Binder design against UPF0146 protein MBBAR_28c00550

The target was UPF0146 protein MBBAR_28c00550 from Methanobrevibacter.

Target sequence: MWNDFGEYIVSYCNNISDKFEDSNCKIIEIAIGKFFGVSKYLLNCSNCSNINFIATDISPSNKNILFDDVRNPNMDIYHGADLIYSIRPPQEIQPYIENISSEVGADLIIKPLFNEDLNLKLKMRLVNFKKAIFYESKGIQDIKTKY

Starting minibinder: NLTPVEEIAELYLRMYEDGVGPRAAREILAERVERSGDPRAKKAARLLLRYGNLIPPSQLDRARRLAAAVARNIDTLPDDAFDQ

This is the structural model for those sequences.
């Protein structure tokens, strides 16, 4: 299941397509805790040289994780993110994660606890990718008409 | 009348100030670059996406200076011009 989730994220970054031959895919895992199955998959993937990965937590368990409290976030961390995801985030912090993703225009993936309802205002799409099941929302829509 | 490079710089800054995400910004710039047919516009978009996304939102003046530098100096800028 977790390799499938990581594979989806790699596929996400590859689908961004480097139209300028120099684009990087900035991926942020919020509230990583002590579960590194997905982050290790991303960092060890030989076909993932274009991924810039950052993990945050309110109580970092090691030096590779940035401290951040999503209730009072350092938005400089999230600026330019293509995708923000969180694995089993507590329901009470989900609105703050949503606000961060909306402010920076990132896509959002939430993988909740089994049978847990989401606590989000965004319309989330259920995704079934191989054995991985999660919710996804794309960033801002219909913005091409503004530009 | 703006040159294709100046149009790219102006467009990037509008998107930056509006909080447009990098995926959408890449798509919008790619379409505008294709329409222009100008290789300098492609280079400008690449530089702005690569270095502008590193500038935090609290530092908008740096993003404006980057866009101006790209627009003024596109013919002489190396690919690593803004590495710090």
């Amino acid at each position: 299941m977790w390799n499938d989730f990581g594979e989806y994220i790699v596929s996400y970054c590859n689908n961004i397509s480097d139209k300028f031959e120099d684009s990087n895919c900035k991926i942020i895992e919020i509230a990583i805790g002590k579960f590194f199955g997905v982050s290790k998959y991303l960092l060890n993937c030989s076909n993932c040289s274009n991924i810039n990965f950052i993990a945050t937590d309110i109580s970092p368990s090691n030096k590779n994780i940035l401290f951040d409290d999503v209730r009072n976030p350092n938005m400089d961390i999230y600026h330019g993110a293509d995708l923000i995801y969180s694995i089993r985030p507590p329901q009470e912090i989900q609105p703050y994660i949503e606000n961060i993703s909306s402010e920076v225009g990132a896509d959002l993936i939430i993988k909740p606890l089994f049978n847990e309802d989401l606590n989000l205002k965004l319309k989330m799409r259920l995704v079934n990718f191989k054995k991985a099941i999660f919710y996804e929302s794309k960033g801002i829509q219909d913005i091409k008409t503004k530009y | 009348n703006l040159t294709p490079v100046e149009e790219i710089a102006e467009l990037y800054l509008r998107m930056y100030e509006d909080g447009v995400g990098p995926r959408a910004a890449r798509e919008i710039l790619a379409e505008r670059v294709e329409r222009s047919g100008d290789p300098r516009a492609k280079k400008a978009a690449r530089l702005l996406l690569r270095y502008g996304n590193l500038i935090p939102p609290s530092q908008l003046d740096r993003a404006r200076r980057l866009a101006a530098a790209v627009a003024r100096n596109i013919d002489t800028l190396p690919d690593d011009a803004f590495d710090q």

All structures and effects on binding described here were predicted by computer, not measured in a laboratory.

1. Versus the starting design, which served as the first reference, G19K was predicted to bind equally well. Gly19, in a binder loop, only grazed target Glu103, Val104 and Gly105, and the lysine likewise just brushed Glu103 and Val104. It formed no salt bridge with the glutamate, so bringing an opposite charge nearby was apparently not enough.

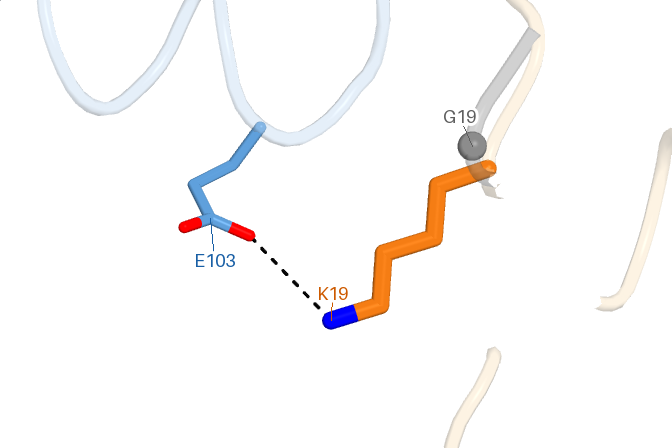
G19K near target Glu103, with the old side chain in gray, the new one in orange and the target in blue. The close-ups each come from a single predicted structure, whose polar contacts are dashed; the description keeps to bonds found in a majority of the models.

2. Carrying R14M, R46E, G52A and N53G, the modelled complex appeared as stable as the reference. Binder Met14 still lay against target Tyr147 but lacked the arginine's hydrogen bond to the Lys146 backbone. Binder Glu46 kept target Phe20 and let go of Asp22, as might be expected of two acids. Binder Ala52 made no lasting contact, while the Gly53 backbone gained a hydrogen bond to target His79. These changes may have cancelled, or each may have mattered little.

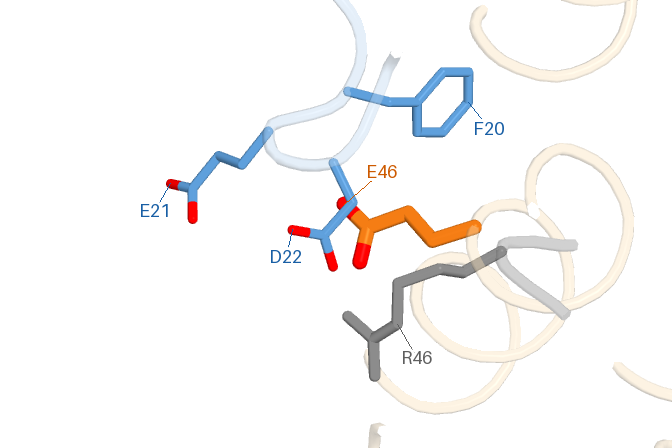
R46E beside target Phe20, Glu21 and Asp22.

3. Relative to the reference, N53F was expected to bind about the same. Asn53, in the binder's third helix, had only skimmed target His79 and Gly80, and the phenylalanine ring found no steady partner. Binder Arg23 picked up contacts with target Tyr12 and Asp82, without evident benefit.

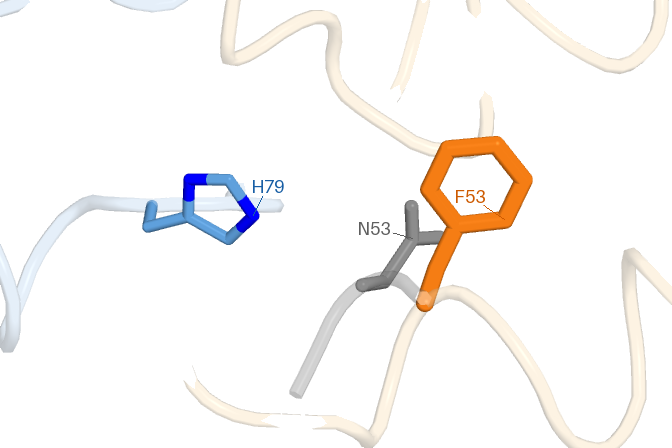
N53F with target His79.

4. R14Y was predicted to bind as well as the reference. From the binder's first helix, the tyrosine rested on target Tyr147 as the arginine had, but the hydrogen bond to the Lys146 backbone disappeared. Binder Asp18 also stopped packing against Tyr147. Neither lost contact seemed essential in this background.

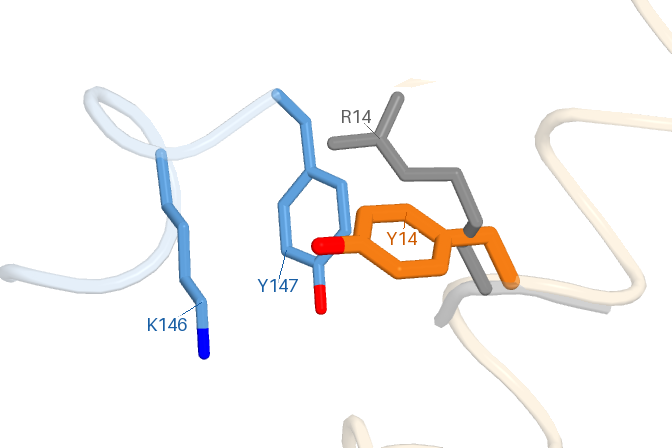
R14Y beside target Lys146 and Tyr147.

5. With R14K, the computed complex looked as stable as the reference. Lysine preserved the positive charge and the contact with target Tyr147, though not the hydrogen bond to Lys146. Methionine, tyrosine and lysine had now behaved alike, suggesting that at this stage binder position 14 needed little more than a side chain able to lie against the target ring.

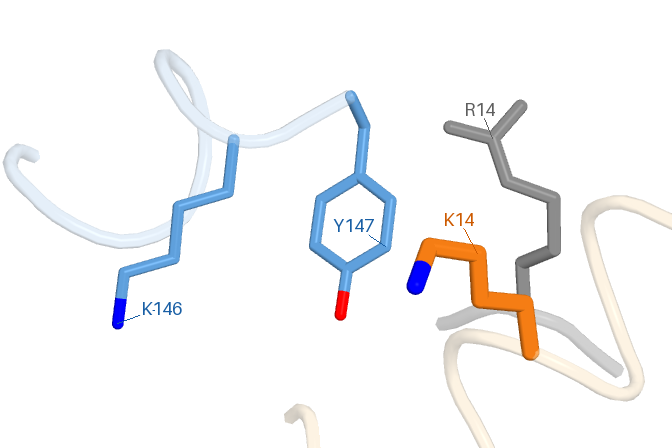
R14K beside target Lys146 and Tyr147.

6. Relative to the reference, M15L left predicted binding about the same. Met15, in the binder's first helix, packed against target Tyr147, and the branched but similarly hydrophobic leucine did so too. The starting design remained the reference.

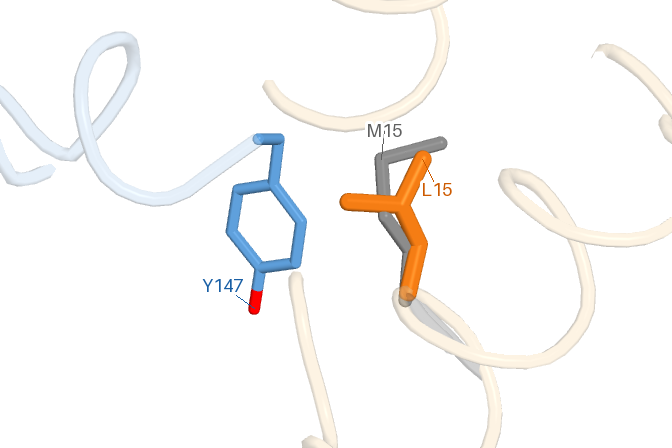
M15L with target Tyr147.

7. Versus the reference, P22Q was predicted to bind far better. Pro22, at the start of the binder's second helix, had rested on the target loop of Gly80, Ala81 and Asp82. Gln22 hydrogen-bonded to the Gly80 backbone through both its main chain and its side chain, and its main chain also bonded to Asp82. Proline has no amide hydrogen to donate, so restoring one probably helped the binder pair with this loop. Its neighbours joined in: the backbone of binder Tyr16 bonded to target His79, and binder Gly19 and Gly21 paired with the backbones of target Gly80 and Val104, respectively. This network apparently outweighed losing the salt bridge from binder Arg26 to target Asp82 and the hydrogen bond from binder Ile55 to target His79. This design became the reference.

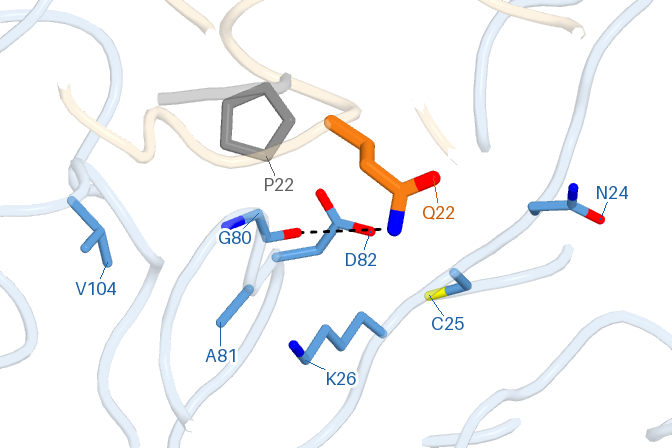
P22Q among target residues including Gly80, Ala81, Asp82 and Val104.

8. Carrying A24V, E31A, L49D and R50L, the modelled complex appeared far less stable than the reference. Binder Val24 gained packing against target Ile140, but Ala31 gave up the glutamate's salt bridge with target Lys144. Binder Asp49 lost the leucine's contact with target Phe20, a carboxylate being a poor partner for a hydrophobic ring, and R50L removed a marginal contact with target Asp22. The binder shifted, breaking its hydrogen bonds from Tyr16 to target His79 and from Gly21 to target Val104. E31A and L49D were plausible causes, though neither was tested alone.

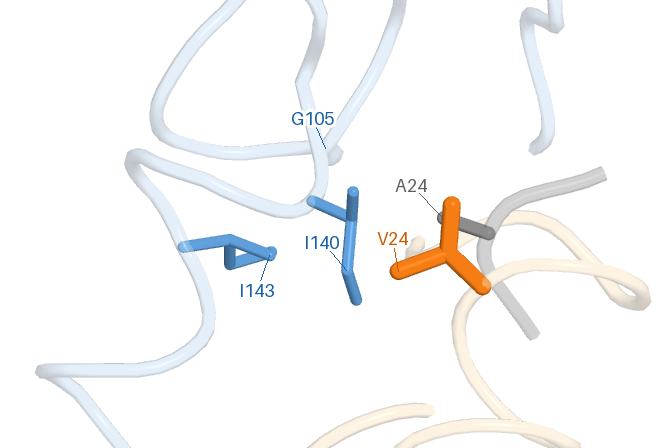
A24V near target Gly105, Ile140 and Ile143.

9. Relative to the reference, G19Y was expected to bind worse. The tyrosine retained the backbone pairing with target Gly80, packed against Met75, Asp76 and His79, and hydrogen-bonded to Asp76. Binder Arg26 also gained a salt bridge with target Asp18. These added contacts did not explain the decline. Lysine had been tolerated here before the loop paired with the target, so perhaps the paired loop favored a conformation easier for glycine.

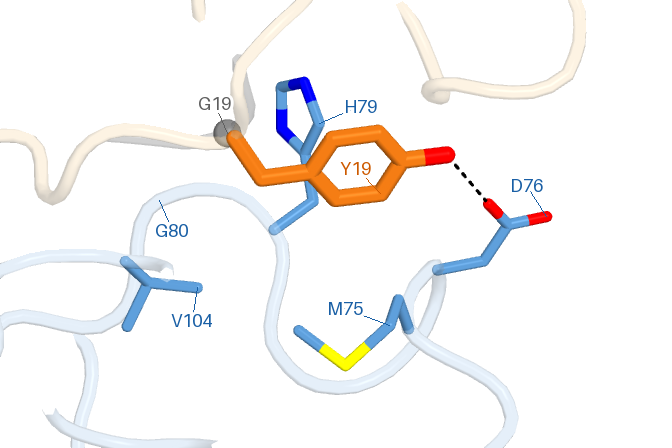
G19Y among target Met75, Asp76, His79, Gly80 and Val104.

10. A30K was predicted to bind better than the reference. Ala30, in the binder's second helix, had touched target Phe20, whereas the longer lysine lay against target Asp18 in the same loop and formed a salt bridge. Binder Arg23 traded a hydrogen bond to target Tyr12 for one to the Cys13 backbone, and binder Arg26 gained one to target Ser23. The charge pair, these adjustments or both could have helped. A30K joined P22Q in the reference.

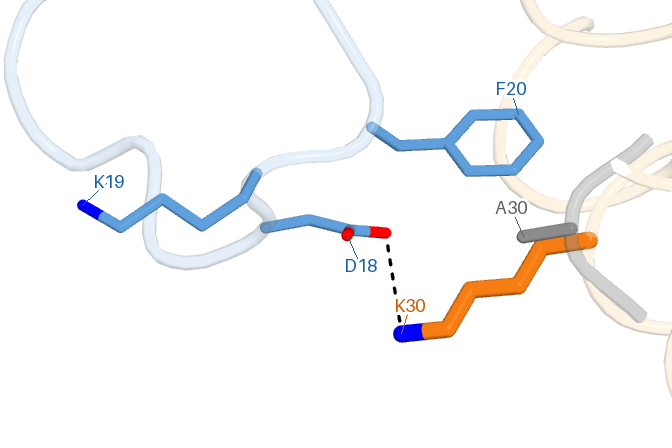
A30K beside target Asp18, Lys19 and Phe20.

11. With G21A, E27K, K30V and K42N, the computed complex appeared more stable than the reference. Binder Ala21 kept the backbone pairing with target Val104, and binder Lys27 packed against target Ile140 as the glutamate had, despite the reversed charge. Binder Val30 surrendered the salt bridge with target Asp18 and brought a hydrophobic surface to Phe20, which binder Asn42 now scarcely reached. The hydrogen bond from binder Arg26 to target Ser23 was also lost. No single replacement could be credited, but the salt bridge at position 30 was evidently dispensable in this combination. All four were carried into the reference.

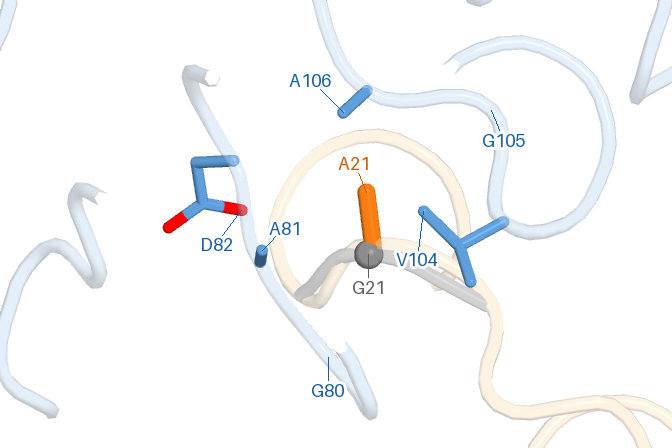
G21A with the target segments Gly80 to Asp82 and Val104 to Ala106.

12. Relative to the reference, the design with R14P, M15L, Q22S and P57L was expected to bind far worse. It could not be placed reliably on the target, so its contacts were unknown. Previously, binder Arg14 and Met15 had held target Tyr147, binder Gln22 had engaged target Gly80 and Asp82, and binder Pro57 had rested on target Asp76 and His79. Proline may have disrupted the first helix, but its effect could not be separated from the rest.

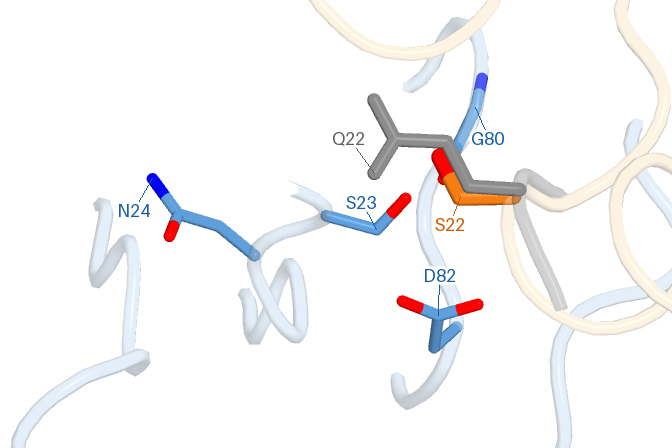
Q22S near target Ser23, Asn24, Gly80 and Asp82.

13. Versus the reference, the reversion Q22P was predicted to bind far worse, and no dependable binding geometry emerged. The glutamine had been making backbone hydrogen bonds with target Gly80 and Asp82. Mirroring design 7, this supported the idea that binder position 22 needed a free backbone amide, although it did not show how much the side chain contributed.

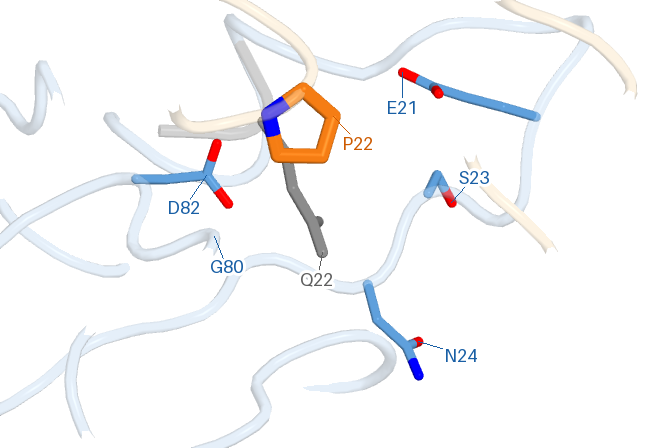
Q22P near target Glu21, Ser23, Asn24, Gly80 and Asp82.

14. Carrying D18V, R26H, I28W and N42F, the modelled complex appeared far less stable than the reference, and its arrangement was uncertain. Valine could not reproduce the side-chain hydrogen bond from binder Asp18 to target Tyr147. Histidine, short and mostly neutral, was a poor substitute for binder Arg26 in its salt bridge with target Asp18. Tryptophan may have been too bulky where binder Ile28 had fitted against target Ile140, Lys144 and Tyr147, while binder Asn42 had little contact to lose. Any of these replacements could have contributed.

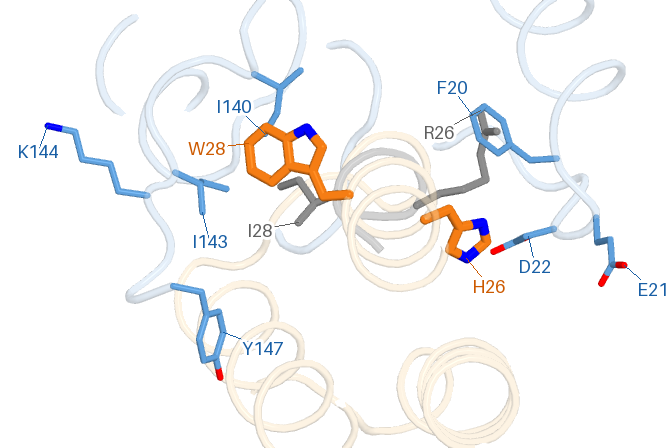
R26H and I28W with target residues including Phe20, Ile140, Lys144 and Tyr147.

15. Relative to the current reference, R14Y was expected to bind far worse, with no trustworthy placement on the target. Binder Arg14 had packed against target Tyr147 and hydrogen-bonded to the Lys146 backbone. The same replacement had removed that bond without penalty in design 4, so the contacts did not account for the difference. Tolerance at this position seemed to depend on the rest of the binder.

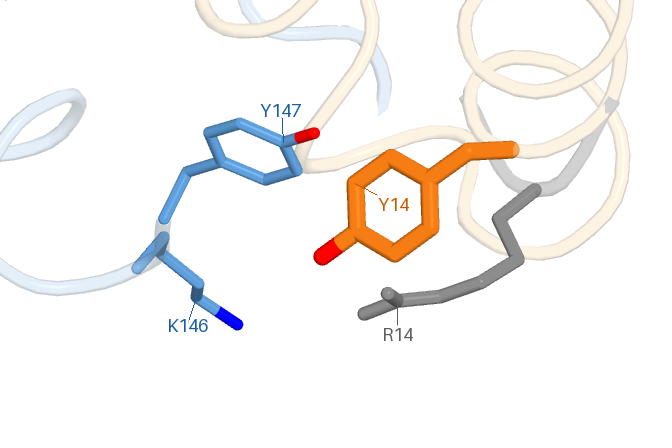
R14Y with target Lys146 and Tyr147.

16. Y16F was predicted to bind far worse than the reference, leaving the binder's position unresolved. Tyr16, in its first helix, had packed against target His79 and hydrogen-bonded to it through the binder backbone. Phenylalanine could in principle do both, so these contacts did not reveal why removing the hydroxyl cost so much.

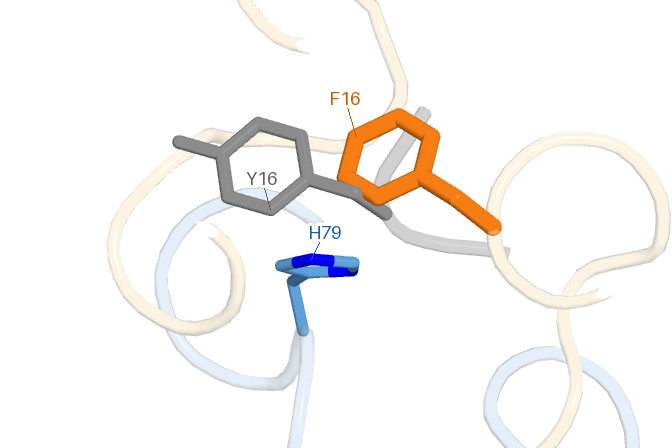
Y16F with target His79.

17. With R14P, Y16H, D18E and A21G, the computed complex looked far less stable than the reference and had no well-defined interface. The original binder residues had hydrogen-bonded to target Lys146, His79, Tyr147 and Val104, respectively. Glycine had supported the Val104 bond earlier, whereas positions 14 and 16 had each proved sensitive alone, making those replacements the likelier causes.

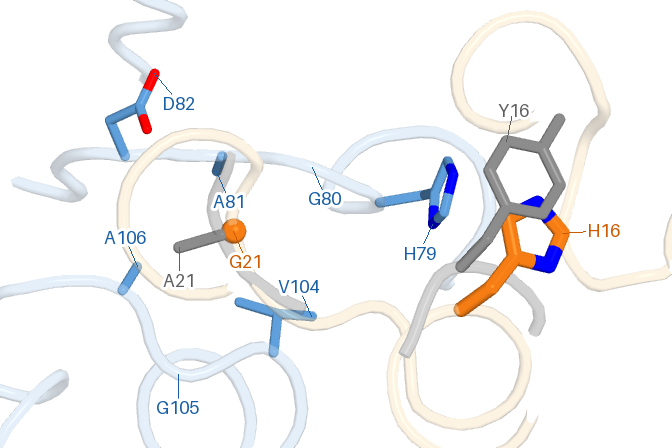
A21G and Y16H with the target segments His79 to Asp82 and Val104 to Ala106.

18. Relative to the reference, the design with L11V, R14Y, Y16N and P57N was expected to bind far worse. Its contacts could not be assigned with confidence. Binder Leu11 and Arg14 had lain against target Tyr147, and binder Tyr16 and Pro57 against target His79, so shorter or more polar side chains at 11, 16 and 57 may have loosened both patches. R14Y, however, had already caused a large decline by itself.

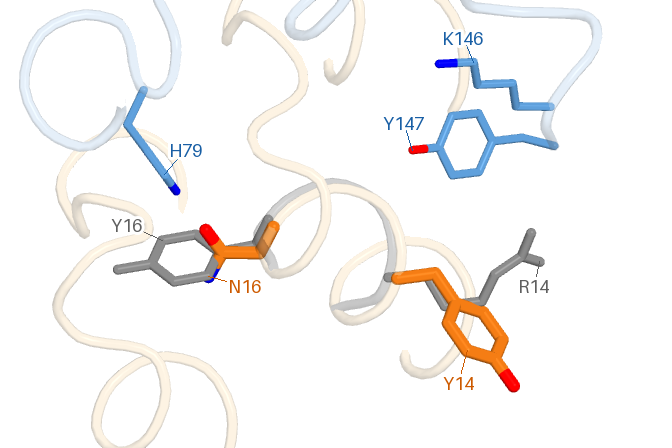
R14Y and Y16N laid onto the earlier design's pose, with target His79, Lys146 and Tyr147.

19. Versus the reference, M15L was predicted to bind worse. Leucine still packed against target Tyr147, and binder Gln22 even regained a hydrogen bond to the backbone of target Gly80, so the contacts offered no clear explanation. The replacement had been neutral in design 6, and the flexibility of methionine may have mattered more in the remodelled interface.

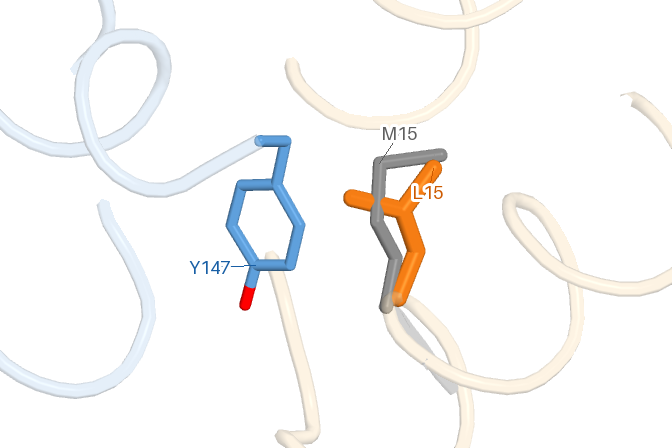
M15L beside target Tyr147.

The best overall was design 11, predicted to bind far better than the start through a confidently modelled interface. It carried G21A, P22Q, E27K, A30V and K42N.

Final sequence: NLTPVEEIAELYLRMYEDGVAQRAARKILVERVERSGDPRANKAARLLLRYGNLIPPSQLDRARRLAAAVARNIDTLPDDAFDQ

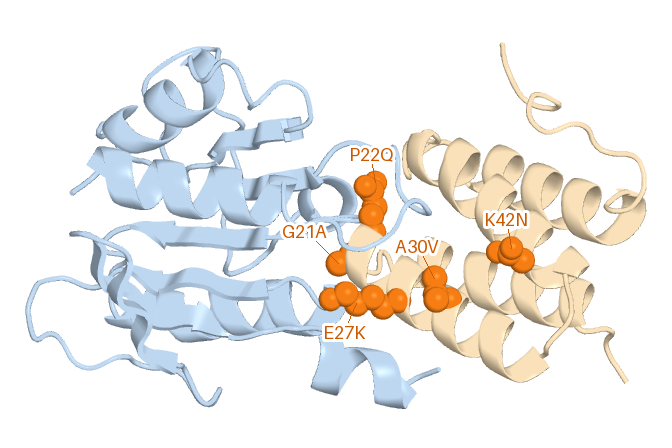
The whole final complex, with the target in pale blue, the binder in pale orange and the side chains that differ from the start as orange spheres.

Above all, the predictions favored a binder that offered its backbone for hydrogen bonding, with Tyr16, Gly19, Ala21, Gln22 and Arg23 engaging target His79, Gly80, Asp82 and Val104. They preferred tyrosine at 16, glycine at 19 and glutamine at 22, and accepted a small residue at 21. Binder Arg23 also reached the backbone of target Tyr12 and Cys13, and binder Pro57 covered target Asp76 and His79.

Around this network, the favored design packed against target aromatic rings. Target Tyr147 was met by the binder's hydrophobic Leu11, Met15, Val20 and Ile28, with Arg14 and Asp18 adding hydrogen bonds at that site. Target Phe20 was met by binder Val30, Ala45 and Leu49 and the long side chains of Arg26 and Arg46, with Arg26 also pairing with target Asp18.

In this setting, the predictions disfavored proline at binder position 22, tyrosine at 14 and phenylalanine at 16, and less severely tyrosine at 19 and leucine at 15. Proline in the first helix, a bulky ring at 28 and an acid at 49 were suspect only from combined replacements. Added contacts did not guarantee better predicted binding, and replacements tolerated in the starting design did not always remain so once the interface had changed.